Interviewer: How does a binder grip a sheet where exposed aromatic rings, which favor burial, lie beside acidic groups that need water or polar partners? That is the problem on this secreted protein from Actinomycetes.

The target sequence, possibly a single domain: MSERTTLMCYNDNHGYGWRHVDLFVHDAEGRELNWVHWQAPADGPDVADEVTARVEPRLKRTSEWRHAVSAGGVDYWEADAAWEDE

The starting nanobody: QVQLVESGGGSVQPGESLRLSCQASGRVPPLYIMAWYRQAPGKQRELVARILRPLIPSYGDSAWGRFTISRDNTRNTVYLQMTSLNVEDTAVYYCNGRSPAGPYSSDVYSYWGRGTQVTVSS

Computed backbone of the complex, before any changes:
């Protein structure tokens, strides 16, 4: 029973001062274990995939990006991910 | 210093509602993540809900469908509206805030409140 991971990216930096990708790591019971983030050169899921492949090459997106708009009007995308082998 | 102060806990009967609040004070950096955790006696602390600064919520299994998290970024405050409470929701509820330590890192600043007791009993 592997960890579950979720990638997120956004159309706005939201107080970071830079564009970024978030990775949220959960255990098999849904407990949030870790939050990791890295800078992206531009907004959107295509760039998020590109930068993720450079920063964490063993992490693979396992679902389509799911688009939504937050209550504050911010476009964002979520996707499932998993570590490639051990 | 950063302080997170919870309020709104108390004793209620099954089926009732409570609203928890947590305000961050002091010289606080923008808290990117604000969250509620809970810990019942003899159990591990579990995530109830978290909300990102752009107002994007996520819920743990125990909360989904019954609880709503929200935040007011101008007041550095996070809320948890709990409905349809049952005895299994009895726990100390903790407020948590996190902010990034840099542009790439698993290093974060993390702040915890002292907790507020919620008791659901007949």
């Amino acid at each position: 029973m592997s960890e579950r991971t979720t990638l997120m990216c956004y159309n706005d930096n939201h107080g970071y001062g830079w564009r970024h990708v978030d990775l949220f790591v959960h255990d098999a019971e849904g407990r949030e274990l870790n939050w990791v983030h890295w800078q992206a050169p531009a907004d959107g899921p295509d760039v998020a995939d590109e930068v993720t492949a450079r920063v964490e090459p063993r992490l693979k997106r396992t679902s389509e990006w799911r688009h939504a708009v937050s209550a504050g009007g911010v476009d964002y995308w979520e996707a499932d991910a998993a570590w490639e082998d051990e | 210093q950063v302080q997170l102060v919870e309020s709104g806990g108390g004793s209620v009967q099954p089926g009732e509602s409570l609203r928890l609040s947590c305000q961050a004070s002091g010289r606080v950096p923008p808290l990117y993540i604000m969250a509620w955790y809970r810990q019942a006696p003899g159990k591990q602390r579990e995530l109830v809900a978290r909300i990102l600064r752009p107002l994007i919520p996520s819920y743990g299994d125990s909360a989904w469908g019954r609880f709503t998290i929200s935040r007011d970024n101008t007041r550095n405050t996070v809320y948890l509206q709990m409905t349809s409470l049952n005895v299994e929701d009895t726990a100390v509820y903790y407020c948590n805030g996190r902010s990034p330590a840099g542009p790439y890192s698993s290093d974060v600043y993390s702040y915890w409140g002292r907790g507020t007791q919620v008791t659901v009993s007949s």

Designer: All structures and outcomes here are computed, not measured, with each effect inferred by comparing predicted interfaces. Numbering runs sequentially along each chain, without an antibody scheme.

Interviewer: In the binder's CDR2, Pro54 rests against target His14 and Val74, and its backbone hydrogen-bonds to Ser70. Does P54A improve recognition?

Designer: Yes, predicted recognition improves, and P54A is carried forward. Alanine keeps the same contacts, so they don't explain the gain.

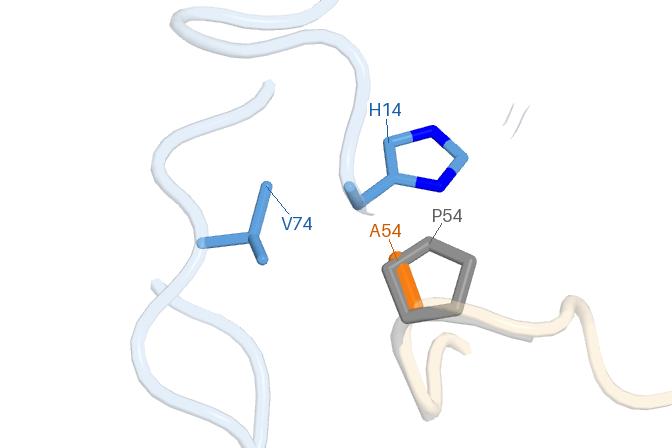
P54A beside target His14 and Val74, with the old side chain gray, the new one orange and target residues blue. Dashes in these pictures mark polar contacts in a single prediction; the text follows the consensus of the predictions, so the two can differ.

Interviewer: CDR1's Tyr32 hydrogen-bonds to target Tyr10, His20 and Asp22 and leans on Tyr16 and Trp35. Does Y32A bind less or more avidly than the best design so far?

Designer: Less avidly, in the prediction. Alanine still meets Tyr16 and Trp35, but loses the hydrogen bonds, which probably accounts for the decline.

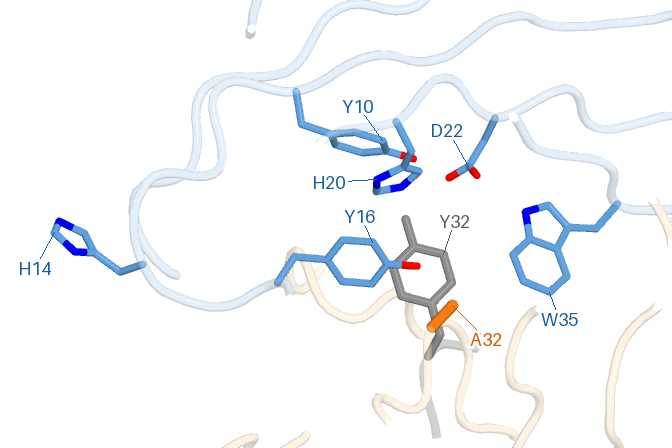
Y32A with target Tyr10, His20, Asp22 and Trp35.

Interviewer: CDR3's Pro100 nestles among target Tyr16, Trp18, Trp35 and His37. Would P100E be a gain or a loss?

Designer: A large predicted loss, with no reliable bound arrangement. A charged carboxylate probably suits this aromatic cluster poorly.

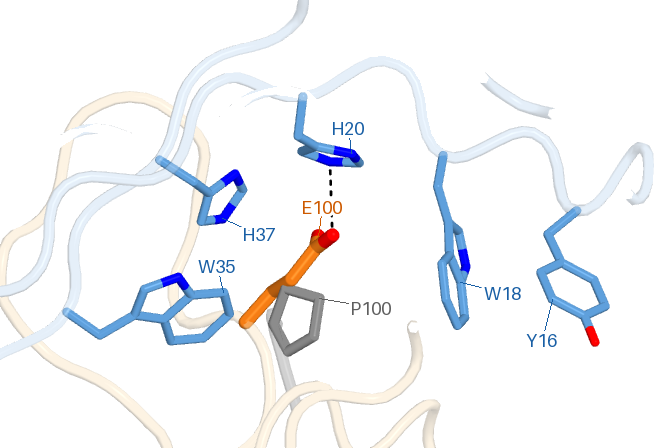
P100E among target Tyr16, Trp18, Trp35 and His37.

Interviewer: CDR2's Leu52 touches target Met8 and Tyr10, while CDR3's Ser105 touches Val36. Does L52F+S105N improve recognition?

Designer: No, predicted recognition worsens sharply, and the binder's placement becomes uncertain. Phenylalanine may crowd the sheet, but this mutant cannot separate the replacements.

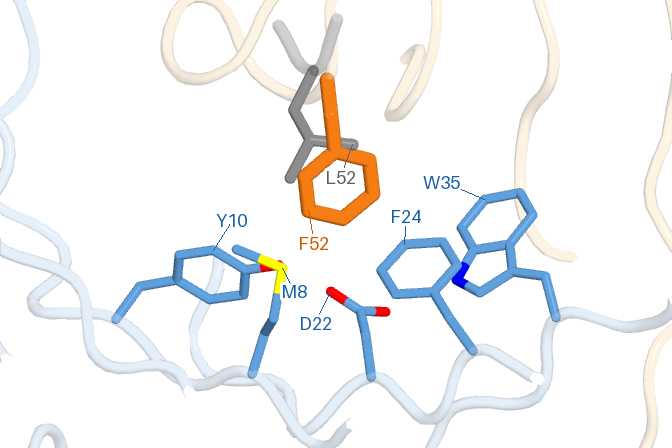
L52F near target Met8, Tyr10 and Phe24.

Interviewer: Leu55 in CDR2 lies against target Ala71. Does L55I bind less or more avidly?

Designer: Less avidly, as modelled. Isoleucine reaches Ala71 and Gly72, while binder Gln44 loses its hydrogen bond to target Arg31. Branching nearer the backbone may shift how the binder sits.

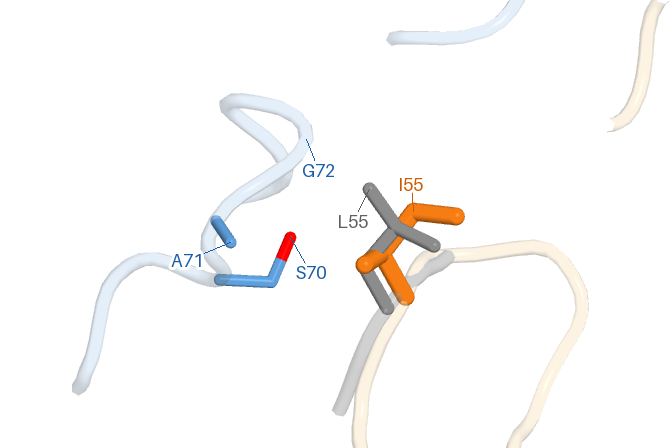
L55I beside target Ser70, Ala71 and Gly72.

Interviewer: CDR1's Pro30 has no lasting contact, whereas CDR3's Arg98 forms a salt bridge with target Glu32 and lies on Trp35. Is P30I+R98Q a gain or a loss?

Designer: A large computed loss, without a trustworthy complex. I suspect the missing positive charge, though either replacement could contribute.

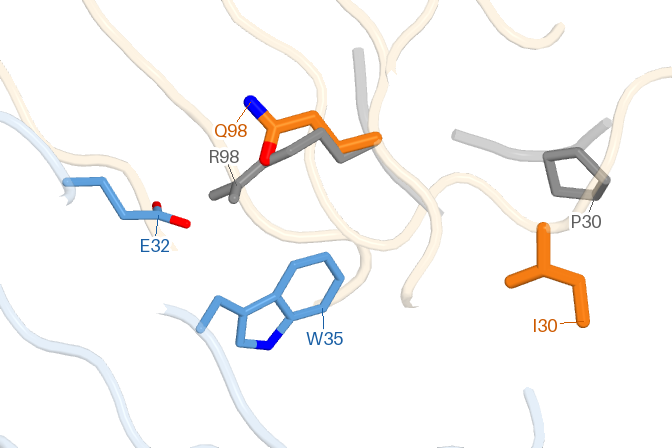
P30I+R98Q with target Glu32 and Trp35.

Interviewer: CDR2's Ile56 fits against target Met8, Tyr10, Ser70 and Tyr76. Does I56T improve recognition?

Designer: No, predicted recognition is far worse, and no dependable pose emerges. Threonine is probably too small and polar for this largely hydrophobic patch.

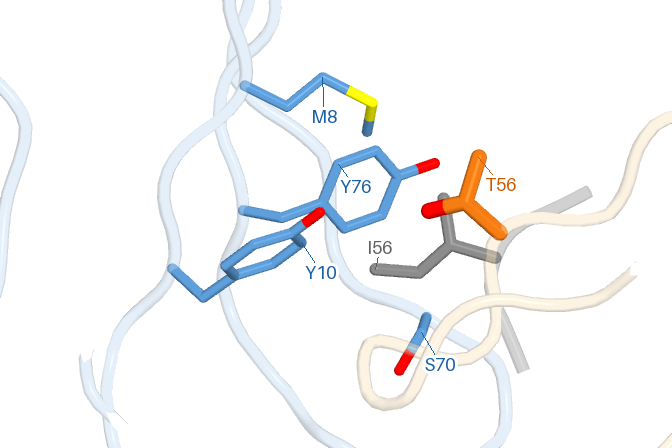
I56T among target Met8, Tyr10, Ser70 and Tyr76.

Interviewer: Back at binder Pro100, in the target's aromatic cluster, does P100H bind less or more avidly?

Designer: Less avidly, by prediction. Histidine keeps target Trp35 and His37 and makes a backbone hydrogen bond to Tyr16, but loses Trp18. Its ring may partly imitate proline's packing.

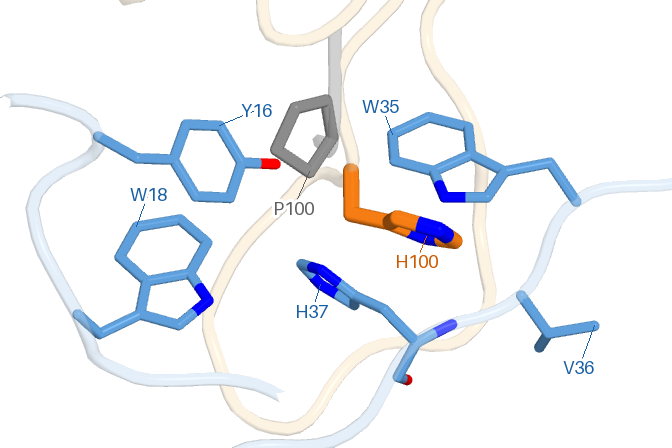
P100H with target Tyr16, Trp18, Trp35 and His37.

Interviewer: Binder Tyr32 bonds to target Tyr10, His20 and Asp22, while CDR3's Tyr104 only grazes His37. Is Y32E+Y104R a gain or a loss?

Designer: A predicted loss. Arginine gains a salt bridge with target Glu56 and meets Trp38 and Val55. The new glutamate bonds to His20 but sits near Asp22, where repulsion may outweigh those gains.

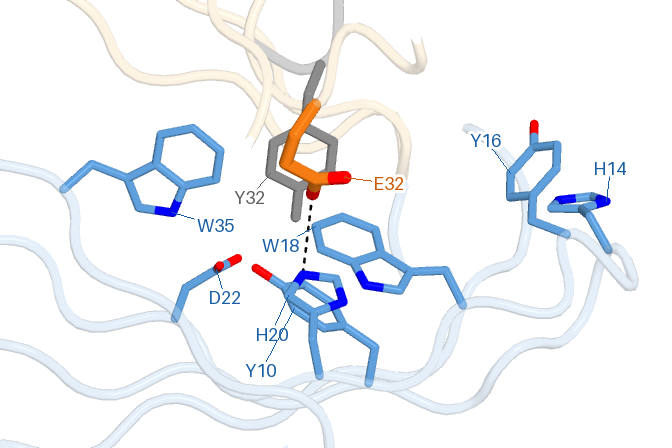
Y32E near target Trp18, His20, Asp22 and Trp35.

Interviewer: CDR3's Pro103 rests on target Gln39. Does P103Q improve recognition?

Designer: No, modelled recognition worsens. Glutamine merely skims target His37, Trp38 and Gln39, and binder Tyr32 loses its bond to His20. Proline's rigidity may help position the loop.

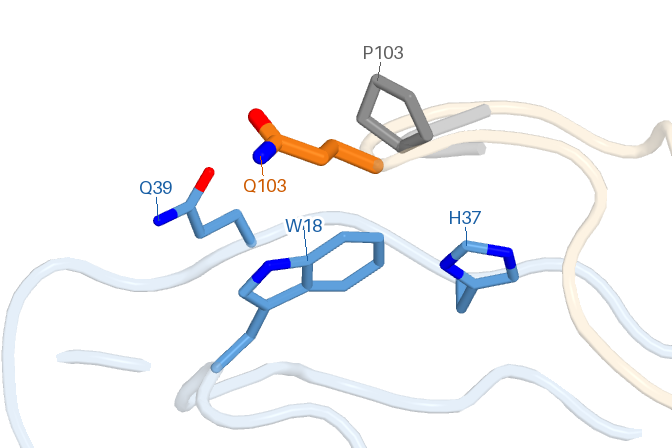
P103Q beside target Trp18, His37 and Gln39.

Interviewer: In CDR3, Ser99 brushes target Trp35 and Ser105 touches Val36. Does S99P+S105A bind less or more avidly?

Designer: Far less avidly, the prediction says, with no convincing placement. A second proline beside binder Pro100 might distort the loop, but neither replacement is isolated.

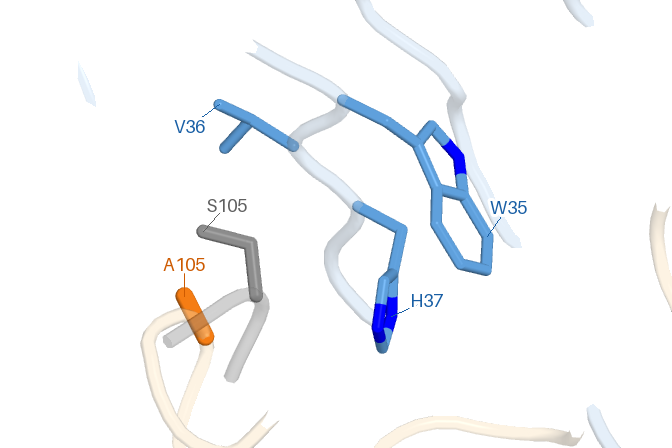
S105A laid onto the earlier design's pose, with target Trp35, Val36 and His37.

Interviewer: Would P100N, replacing the proline against target Tyr16, Trp18, Trp35 and His37, be a gain or a loss?

Designer: A large predicted loss, leaving the complex uncertain. Asparagine is neutral, so charge alone cannot explain this position. The cluster seems to prefer a ring, especially proline's compact, nonpolar one.

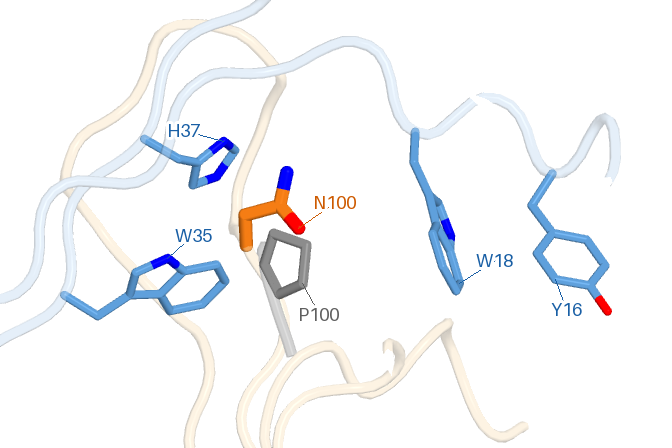
P100N among target Tyr16, Trp18, Trp35 and His37.

Interviewer: Binder Tyr32 has its hydrogen-bond network, and CDR2's Arg53 lightly contacts target His14 and Gly15. Does Y32H+R53P improve recognition?

Designer: No, computed recognition falls steeply, with no reliable pose. Histidine may not reach tyrosine's partners, proline may strain CDR2, or both.

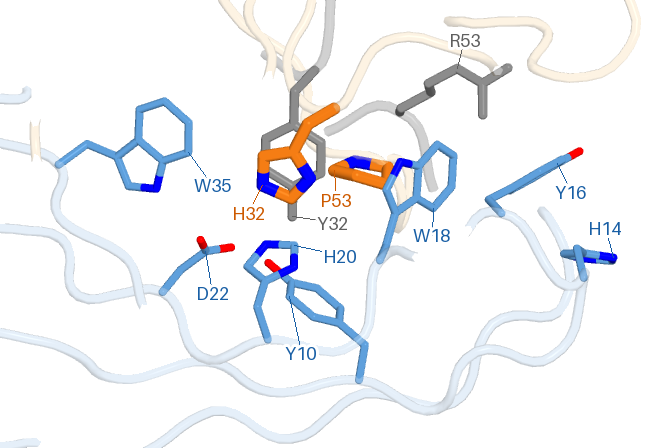
Y32H+R53P with target Tyr10, His14, His20 and Asp22.

Interviewer: Binder Arg98 pairs with target Glu32 and covers Trp35. Does R98Q alone bind less or more avidly?

Designer: Far less avidly, as predicted, and without a credible complex. This replacement is damaging even without P30I, which suggests the salt bridge matters.

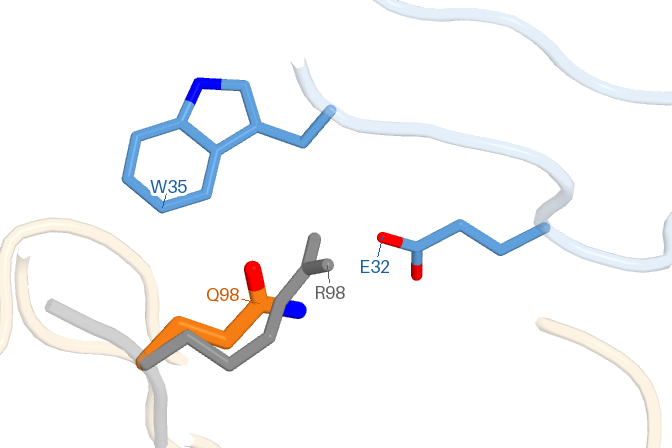
R98Q laid onto the earlier design's pose, with target Glu32 and Trp35.

Interviewer: Y32F+S105N changes the tyrosine bonded to target Tyr10, His20 and Asp22, and the serine beside Val36. Gain or loss?

Designer: A modelled loss. Phenylalanine meets target Trp18, His20 and Trp35 without hydrogen bonds, and asparagine grazes His37. The missing hydroxyl is a plausible cause, consistent with Y32A, although S105N may contribute.

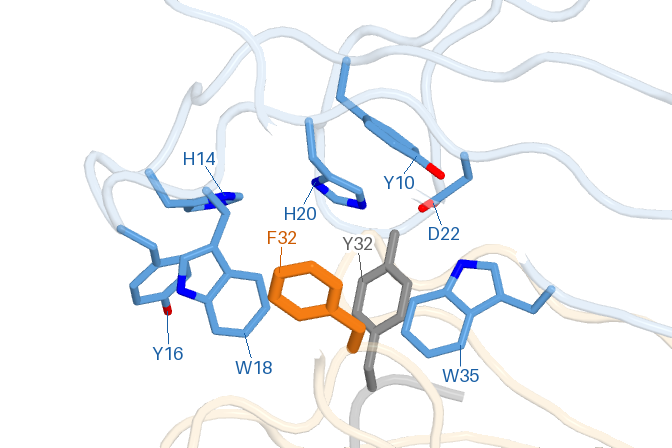
Y32F near target Tyr10, His20, Asp22 and Trp35.

Interviewer: In CDR1, Pro30 lacks a steady partner, and Ile33 sits against target Phe24 and Trp35. Does P30N+I33L improve recognition?

Designer: Yes, predicted recognition improves greatly, and both join P54A in the best design so far. Asparagine hydrogen-bonds to the backbone of target Gly15, while leucine keeps only Phe24.

The framework engages further too: binder Tyr37 bonds to the backbone of target Leu33, binder Arg45 forms a salt bridge with target Glu32, and binder Leu47 pairs backbones with target Arg31. The nanobody may settle more snugly, but neither replacement can take sole credit.

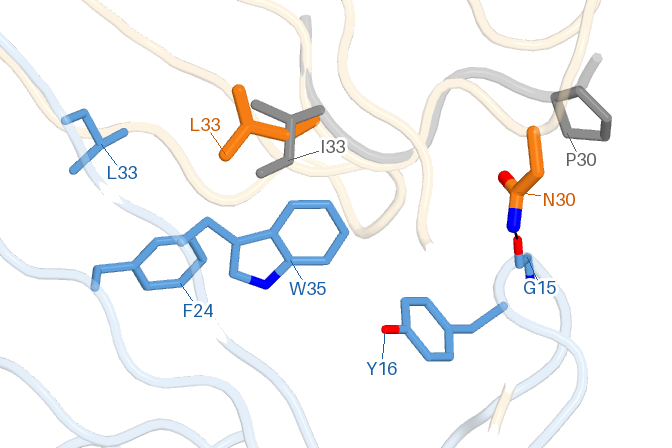
P30N+I33L with target Gly15, Phe24 and Trp35.

Interviewer: CDR2's Ser58 makes no consistent target contact. Does S58T bind less or more avidly than that design?

Designer: Far less avidly, in the prediction. Threonine just reaches target Arg4, binder Arg50 gains target Phe24, and binder Leu52 loses target Met8. These small shifts don't explain so large a drop.

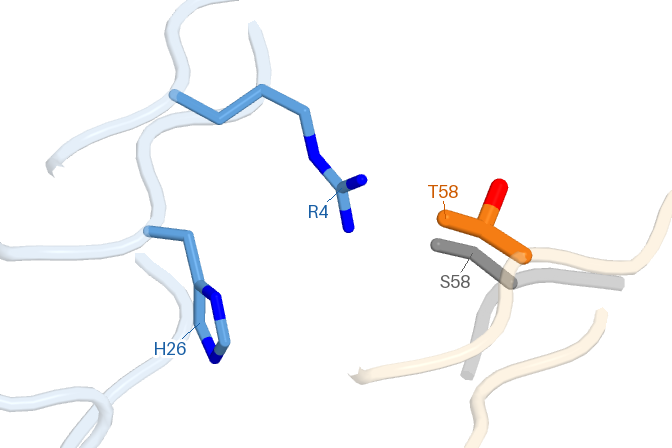
S58T beside target Arg4 and His26.

Interviewer: Binder Arg98 now bonds to the backbone of target Leu33, besides engaging Glu32 and Trp35. Is R98H a gain or a loss?

Designer: A large computed loss, with no secure placement. Histidine, like glutamine, probably lacks the reach and steady positive charge to serve those partners.

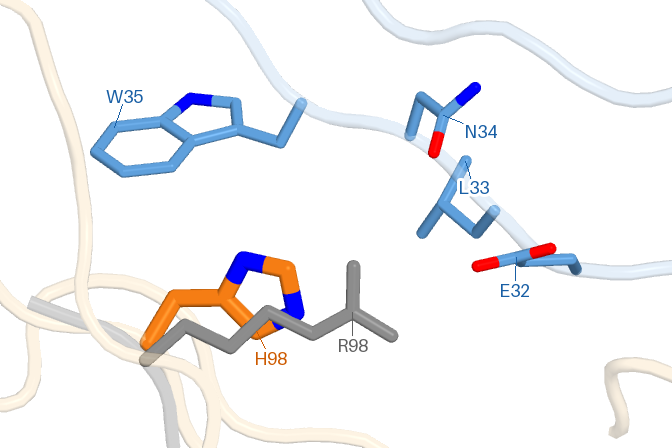
R98H with target Glu32, Leu33 and Trp35.

Interviewer: Binder Asn30 bonds to target Gly15, and binder Ser99 skims Trp35. Does N30T+S99N improve recognition?

Designer: No, predicted recognition is much worse, and the pose is unresolved. Threonine may fall short of Gly15, or asparagine may crowd CDR3.

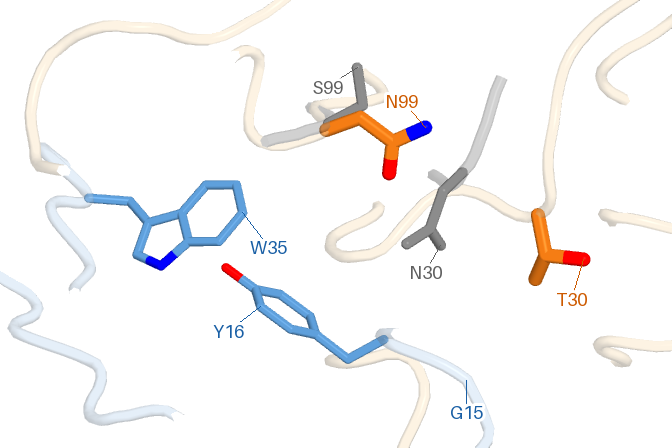
N30T+S99N laid onto the earlier design's pose, with target Gly15, Tyr16 and Trp35.

Interviewer: Which design is best overall?

Designer: The one carrying P30N+I33L+P54A. It is predicted to bind far better than the start, with moderate confidence in its interface.

Its sequence: QVQLVESGGGSVQPGESLRLSCQASGRVPNLYLMAWYRQAPGKQRELVARILRALIPSYGDSAWGRFTISRDNTRNTVYLQMTSLNVEDTAVYYCNGRSPAGPYSSDVYSYWGRGTQVTVSS

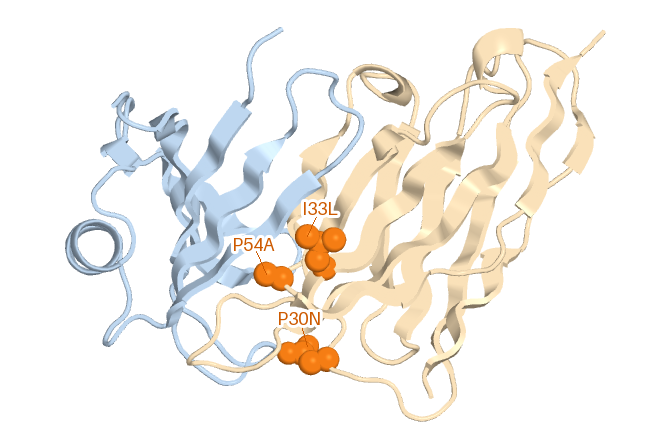
The final complex, with the target pale blue, the binder pale orange and the side chains changed by P30N+I33L+P54A as orange spheres.

Interviewer: What does this target want from a binder?

Designer: The predictions favor tyrosine at binder position 32, offering a ring to the target's aromatics and a hydroxyl to Tyr10, His20 and Asp22. They favor arginine at 98 to span target Glu32 and Trp35, proline at 100 for the aromatic cluster, and hydrophobic isoleucine at 56 against Met8, Tyr10 and Tyr76. Small alanine suits binder position 54, while Asn30 and Leu33 are favored as a pair, accompanied by framework contacts along target Arg31 to Leu33.

They argue against polar replacements at binder positions 56, 100 and 103, giving up arginine at 98, and branching near the backbone at 55 or 58. Less certainly, because the evidence comes from double mutants, they discourage extra bulk at 52 and an acid facing target Asp22.